Mutations in a nanobody against a polymerase beta nucleotidyltransferase domain

A phenylalanine, one of an adjacent pair in a helix, marked the binding site on the target, a polymerase beta nucleotidyltransferase domain-containing protein from the Parcubacteria group. The binder was a nanobody of 125 residues. All structures and binding outcomes here were in silico predictions, not measurements.

Target sequence: MIHMTSSEKRIKQQIKAISDMIATRFNPQRIILFGSHAWGSPTSNSDVDLFIIQQSRKTRLERQREIRSSLFPPELAIDLFVYTPKEVERRLAMGDFFVKDIMTKGKVLYARE

Starting nanobody: QVQLVESGGGSVQAGGSLRLSCAASGYISGIRLMGWFRQAPGKEREGVAALNTRDGTTYYADSVKGRFTVSLDNAKNTVYLQMNSLKPEDTALYYCAALRFDRYGGTYYTATYYWGQGTQVTVSA

The predicted pose of the binder on its target:
């Protein structure tokens, strides 16, 4: 059993709160934590890496801007990537190692039924 | 901008070897993954091999595992693909790719692939 510091516990709670807010306001298909906070050794200065699967007709940049603007005021540095289900399928089919790593090693924070 | 310049393609008989190189230049500080995709005639572009530039983790398509090796020279910002035991089905246009995390306006991130022009590898029976 790995002990978390009080700083790590607070950051984990902040990540959960952010995920819950995104889920409530945007109802995405999935929210996935990746990078050092999911499978690495994060520091207090590490960015929180979120990969969100959301069906939308908007461009990827527009989807990211909408969700990021809703995270006001930001208490954490967040890397935010918002792909549609079709974009994820296409990237996995072509062997995109970035998306594959996230889908296989990422920690699912939220999944719509 | 990220510029990627490939070299090392060519023709070789089955069982032979080639080494591809890809030098990255420009705004490279945000690159998180470097690697290789390939596209054979009539097929979609597919991932071949990649390397995480932060921790050195390597990735390989099942079809090349054990035959190809990806490596990175950080001092030269150059990724290599050593291709051994080449087969006719390895014939393709090989693209260097770099995945960079971009930040615009302070708060936005995107993950963008940058592509080289491609280098042809032809393996004859």
């Amino acid at each position: 059993m790995i002990h978390m510091t009080s700083s790590e516990k607070r950051i984990k709670q902040q990540i959960k709160a952010i995920s819950d807010m995104i889920a409530t306001r945007f109802n995405p298909q999935r929210i996935i934590l990746f990078g050092s906070h999911a499978w690495g050794s994060p520091t207090s200065n590490s960015d929180v890496d979120l990969f969100i699967i959301q069906q939308s007709r908007k461009t990827r940049l527009e989807r990211q801007r909408e969700i990021r603007s809703s995270l006001f005021p930001p208490e954490l540095a967040i890397d935010l990537f918002v792909y549609t289900p079709k974009e994820v399928e296409r990237r996995l089919a072509m062997g995109d190692f970035f998306v594959k790593d996230i889908m296989t090693k990422g920690k699912v924070l939220y999944a719509r039924e | 901008q990220v510029q990627l310049v490939e070299s090392g393609g060519g023709s070789v008989q089955a069982g032979g070897s080639l080494r591809l190189s890809c030098a990255a230049s420009g705004y490279i500080s945000g690159i998180r993954l470097m690697g290789w995709f390939r596209q054979a005639p009539g097929k979609e572009r597919e991932g071949v091999a990649a390397l995480n530039t932060r921790d050195g983790t390597t990735y390989y398509a099942d079809s090349v595992k054990g035959r190809f090796t990806v490596s990175l020279d950080n001092a030269k910002n150059t990724v290599y693909l050593q291709m051994n035991s080449l087969k006719p089905e390895d014939t393709a246009l090989y693209y260097c790719a770099a995945l960079r995390f971009d930040r615009y306006g302070g708060t936005y991130y995107t993950a963008t692939y940058y592509w080289g022009q491609g280098t042809q590898v032809t393996v004859s029976a």

Residues are numbered sequentially along each chain, not by an antibody scheme. That phenylalanine, target F98, lay against L99, F101 and A111 of the nanobody's CDR3 loop, which also reached target Q64, R65, R68, D79 and F81. CDR2 met target F97 and D101, and the framework met target M94. Each round altered the current lead, the best design so far, beginning with the starting nanobody.

Round 1 introduced Y108Q in CDR3, where the tyrosine rested against target R65 and R68. In the Y108Q variant, the predicted bond with the target was stronger than in the starting design, and the mutation was kept. Glutamine touched the same arginines, while binder Y104 gained contact with target L61, and binder Y109 traded target I78 for F81. A slimmer polar side chain may have let the loop settle more favorably.

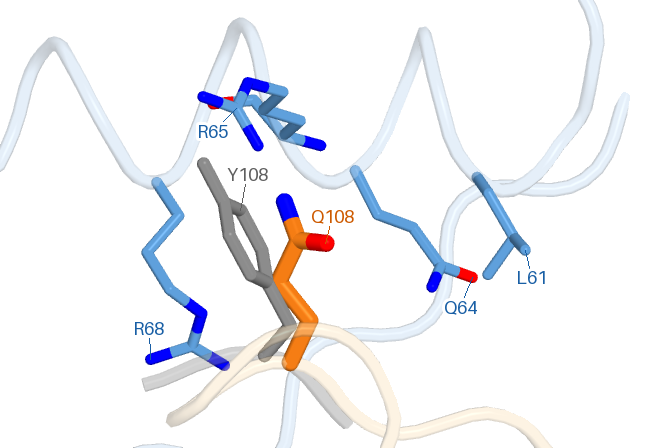
Y108Q with target L61, Q64, R65 and R68, showing the old side chain in gray, the new in orange and target residues in blue. Dashes in these pictures mark polar contacts in a single prediction; only those that persist from model to model count as bonds in the text.

Round 2 combined Y59W+Y109R. In CDR2, Y59 lay against target F97 and D101 and hydrogen-bonded to the latter; in CDR3, Y109 touched target F81 and made a backbone hydrogen bond to Q64. With this pair, predicted binding fell sharply. No reliable complex emerged, and neither mutation could be blamed individually.

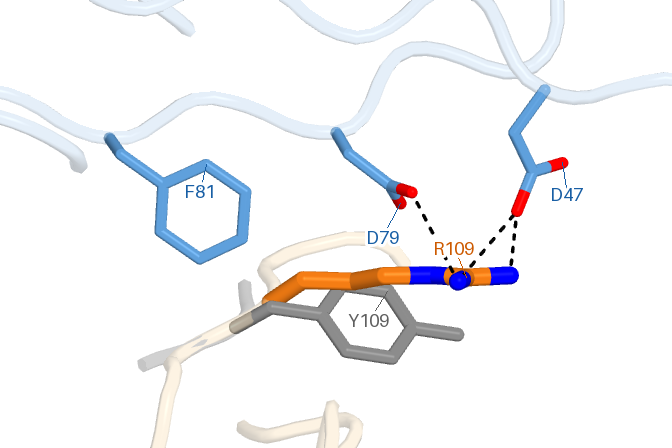
Y109R with target D47, D79 and F81.

Round 3 tested A50S in CDR2, where the alanine's methyl group met target F97. Modeling suggested that, upon A50S, the binder lost affinity. Serine still touched F97, but its hydroxyl was probably a poorer partner for a nonpolar ring.

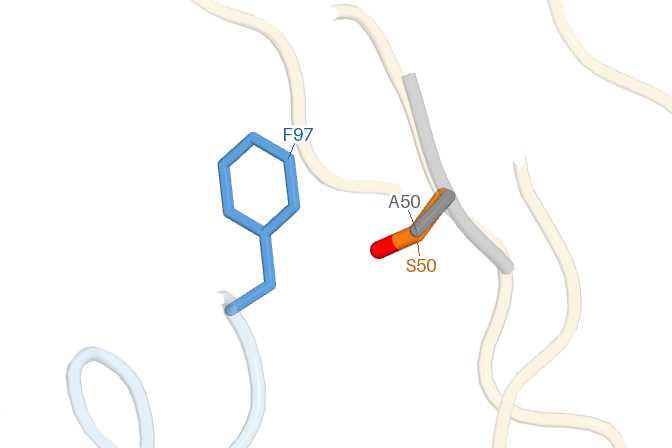
A50S beside target F97.

Round 4 paired Y59W+Y104F, replacing the tyrosine that met target F97 and D101 and the CDR3 tyrosine that touched target L61. The variant's modeled bond was far weaker than that of the current lead, and its placement was uncertain. Y59W was common to rounds 2 and 4, which cast suspicion on the bulkier ring and missing hydroxyl, but it was never tested alone.

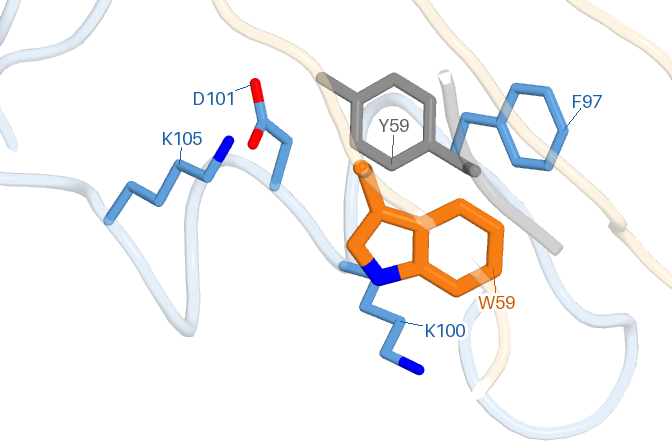
Y59W with target F97, K100, D101 and K105.

Round 5 made R32N in CDR1, where arginine formed a salt bridge with target D79. Predicted binding dropped steeply, and the model could not place the binder with confidence. Asparagine is shorter and neutral, so the likely cost was the loss of positive charge near that aspartate.

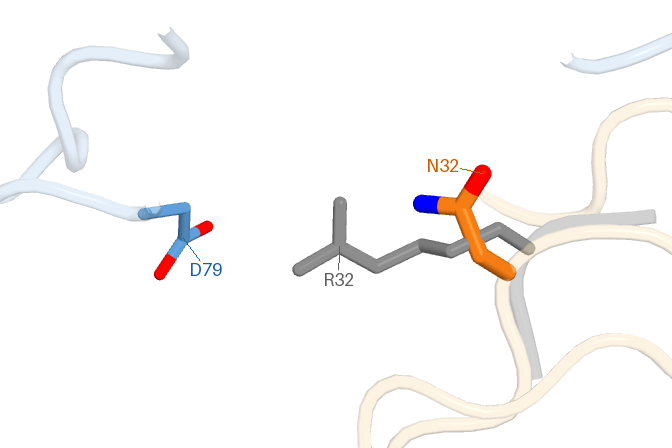
R32N near target D79.

Round 6 examined Y104R, at the tyrosine resting on target L61. According to the model, the binder lost affinity. The arginine made no persistent contact with the target. It may have suited the leucine less well than a ring did, and nearby target arginines could have repelled it.

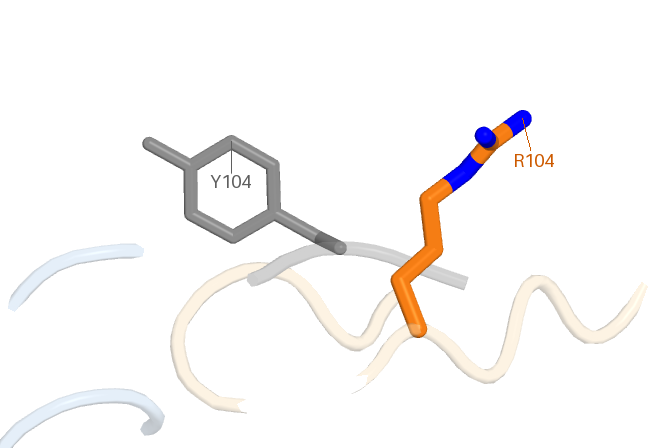
Y104R, with the old binder superposed on the new pose and no target residue near enough to draw.

Round 7 introduced L33S in CDR1, where leucine lay against both target F97 and F98. In this variant, the computed bond was much weaker than in the current lead. No dependable pose was found, plausibly because a small polar side chain left the phenylalanines poorly covered.

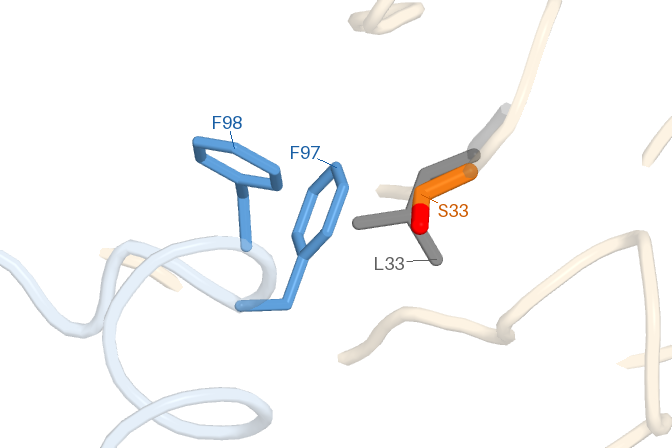
L33S with target F97 and F98.

Round 8 tested L99I, at the CDR3 leucine touching target F98. Predicted binding went down by a wide margin, leaving no trustworthy complex. Isoleucine matches leucine in size and hydrophobicity but branches closer to the backbone, which suggested that shape mattered here.

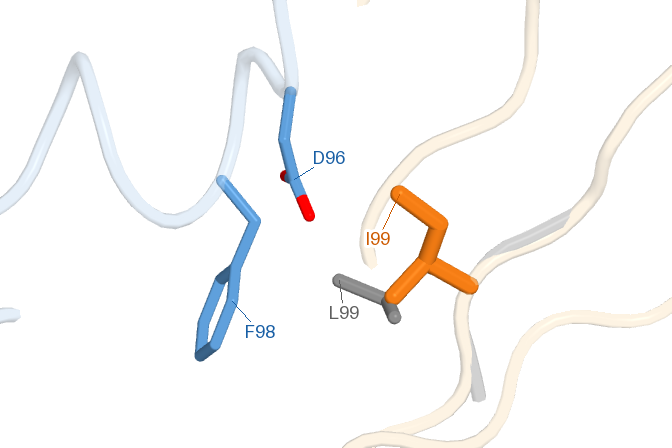
L99I near target D96 and F98, with the variant superposed on the earlier design's pose.

Round 9 made T110D in CDR3, where threonine touched target L61. Modeling suggested that the binder gained affinity, and this variant became the current lead. Aspartate kept the L61 contact and added a salt bridge to target R60 and a hydrogen bond to Q64. Binder R103 also paired with target D47 and D79, although some packing elsewhere was lost, including that of binder Y104 on L61. A short acid probably complemented this arginine-rich helix.

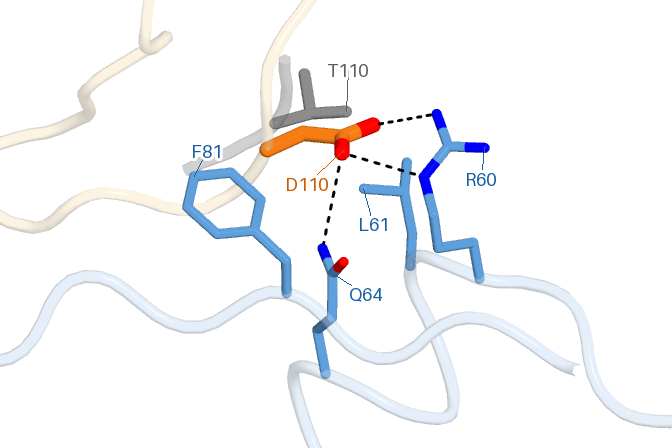
T110D with target R60, L61, Q64 and F81.

Round 10 examined L99A, again at the leucine against target F98. The predicted bond was far weaker than in the current lead, with no well-defined pose. Alanine was presumably too short to fill the space beside the ring.

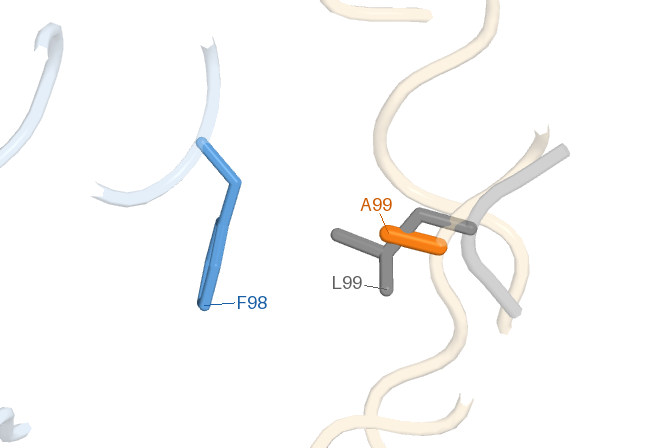
L99A beside target F98.

Round 11 introduced L33Y, at the leucine spanning target F97 and F98. Predicted binding stayed about level, and leucine was retained. Tyrosine kept F98 but exchanged F97 for packing and a hydrogen bond with target D101, while binder Y113 lost contact with target R91. Gains and losses apparently balanced. Together with L33S, this suggested a need for a sizable side chain against F98.

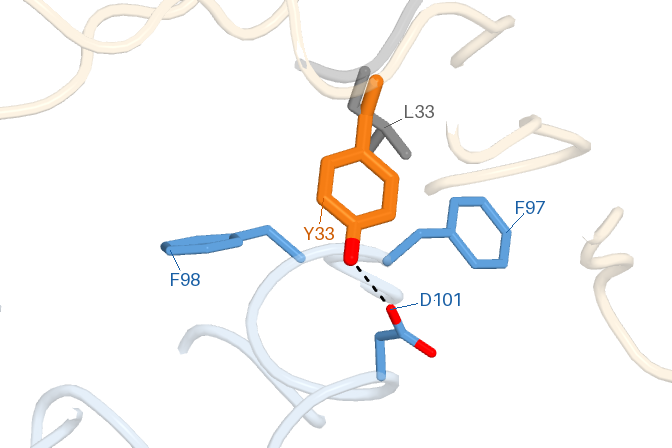
L33Y with target F97, F98 and D101.

Round 12 tested D110Y, replacing the aspartate that engaged target R60, L61 and Q64. Modeling indicated a large loss of affinity. Tyrosine kept only the L61 contact, and binder R103 lost its salt bridges to target D47 and D79. Nonpolar bulk apparently could not stand in for the acid's polar interactions.

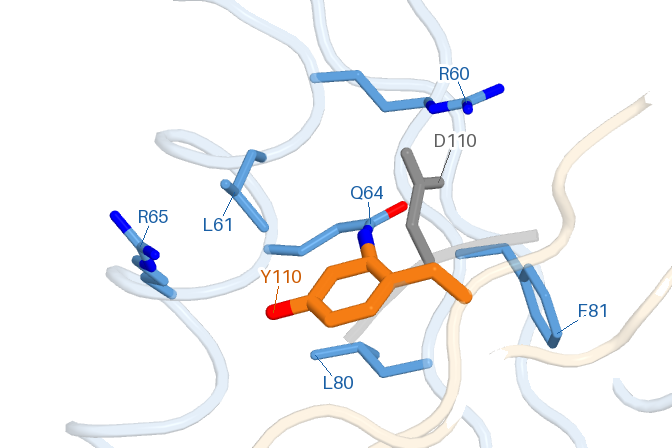
D110Y with target R60, L61, Q64, R65, L80 and F81.

Round 13 made D110W at the same aspartate, the salt-bridge partner of target R60. In the D110W variant, the computed bond was far weaker than in the current lead. The binder had no reliable placement, consistent with a large neutral ring being unsuited to this position.

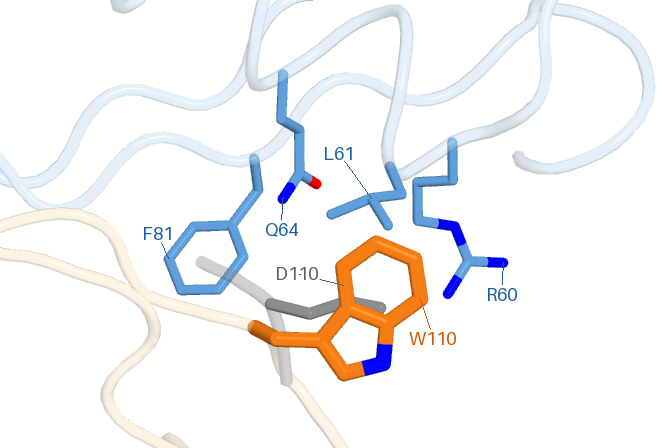
D110W with target R60, L61, Q64 and F81.

Round 14 examined F101T in CDR3, where the binder's phenylalanine lay against target D79, F81 and F98. Predicted binding fell heavily. Threonine reached only F81, and the pose shifted, bringing binder R32 and R54 into new salt bridges with target D49. These did not compensate, probably because the ring had seated the loop by spanning the target's F81 and F98.

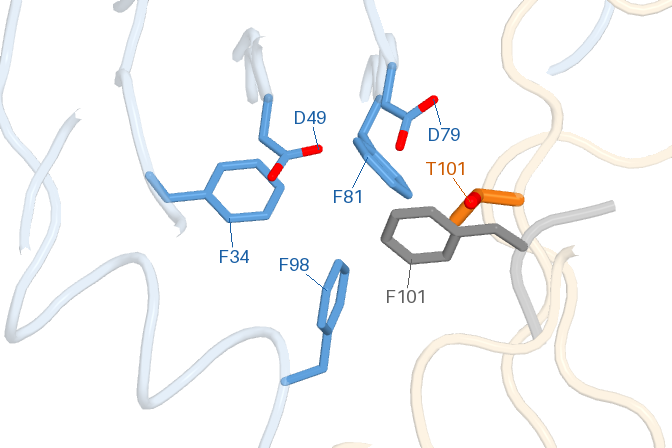
F101T with target F34, D49, D79, F81 and F98.

Round 15 introduced L99V, at the leucine contacting target F98. Modeling suggested that the binder lost much of its affinity. Valine still touched F98 and new contacts appeared elsewhere, so the contacts alone did not explain the drop. With isoleucine and alanine also disfavored, leucine's particular reach and branching seemed to be required.

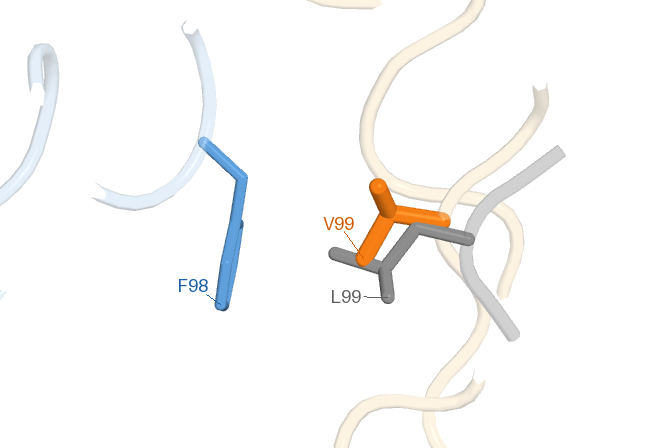
L99V beside target F98.

Round 16 tested D110Q, at the aspartate bonded to target R60 and Q64. This variant's predicted bond was weaker than that of the current lead, though the decline was smaller than with the aromatics. Glutamine touched L61 but made neither polar interaction. Aspartate had now outperformed threonine, tyrosine, tryptophan and glutamine, pointing to negative charge as the likely advantage.

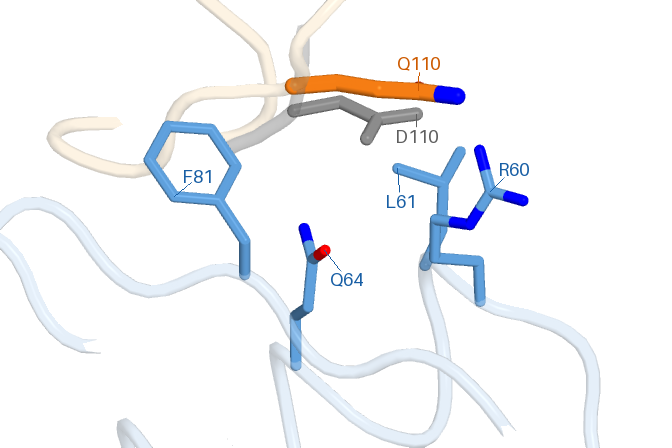
D110Q with target R60, L61, Q64 and F81.

Round 17 combined T107Y+Q108K in CDR3. T107 touched target R68, while Q108 by now hydrogen-bonded to target R68 and the L80 backbone and lay along D79, L80 and F81. Predicted binding went up, and both mutations were carried forward. Y107 covered target R68 and A77. K108 formed salt bridges with target D49 and D79, and its backbone hydrogen-bonded to D79 and the L80 backbone. Binder Y104 regained target L61, whereas binder R32 and R103 lost their salt bridges to D79 and D47, respectively. Lysine may have taken over the acidic patch while tyrosine broadened the packing, but their contributions were not separated.

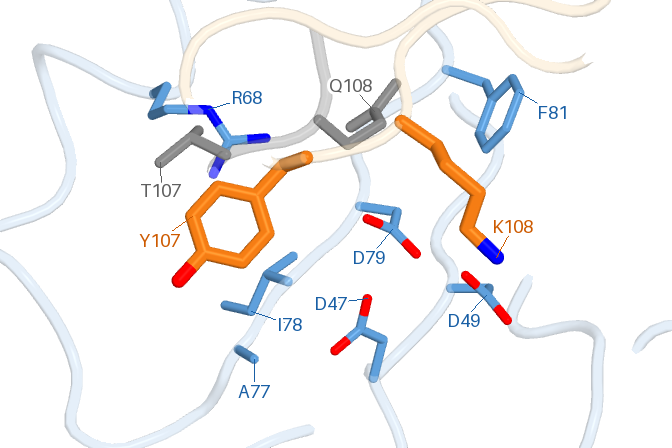
T107Y+Q108K with target D47, D49, R68, A77, I78, D79 and F81.

Round 18 paired A50K+Y104D. The alanine sat against target F97, and the tyrosine against target L61 and R65. The model predicted a large loss of affinity. D104 kept that packing and added a salt bridge to R65 and a hydrogen bond to Q64. However, K50 only grazed F97, binder Y59 lost F97, and binder F37 and Y113 lost target M94. A long charged side chain at position 50 may have disturbed this nonpolar region, though the pairing left the cause unresolved.

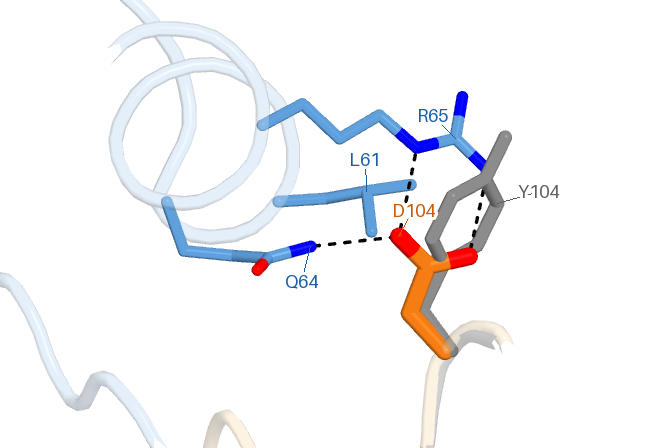
Y104D with target L61, Q64 and R65.

The best design overall was that of round 17, which differed from the start by T107Y+Y108K+T110D. Its modeled interface was confident, and its predicted binding was far stronger than that of the starting nanobody.

Final nanobody: QVQLVESGGGSVQAGGSLRLSCAASGYISGIRLMGWFRQAPGKEREGVAALNTRDGTTYYADSVKGRFTVSLDNAKNTVYLQMNSLKPEDTALYYCAALRFDRYGGYKYDATYYWGQGTQVTVSA

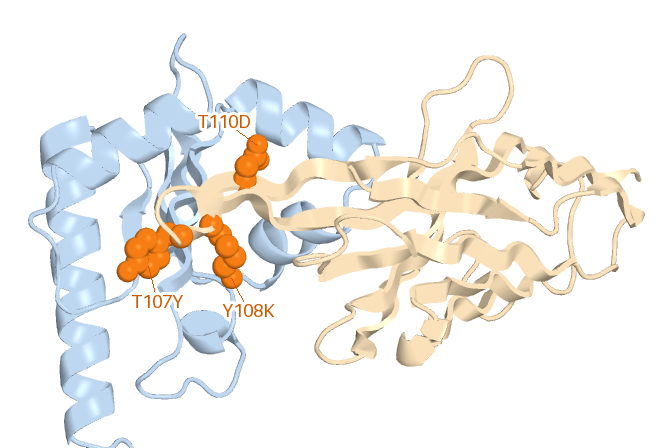
The final complex, with the target in pale blue, the binder in pale orange and side chains that differ from the start as orange spheres.

The predictions favored a closely fitted nonpolar center on target F81, F97 and F98. On the binder, this meant leucine at 99, phenylalanine at 101, a sizable residue such as leucine or tyrosine at 33, and alanine rather than serine at 50. Tyrosine at 59, which bonded to target D101, appeared worth keeping, although it was changed only in pairs. Binder F37, G47, Y113 and W115 surrounded target M94 but were not varied.

Around this center, the predictions favored complementary charge: aspartate at binder position 110 facing target R60, and a basic residue near target D49 and D79, supplied by binder R32 early on and by K108 in the best design. Binder tyrosines at 104, 107 and 109 lay along the target helix from L61 to R68. The changes to avoid, by these predictions, were shrinking or reshaping the side chains against F98, placing neutral or bulky residues at 110, putting arginine at 104, and removing the positive charge near D79 without a replacement.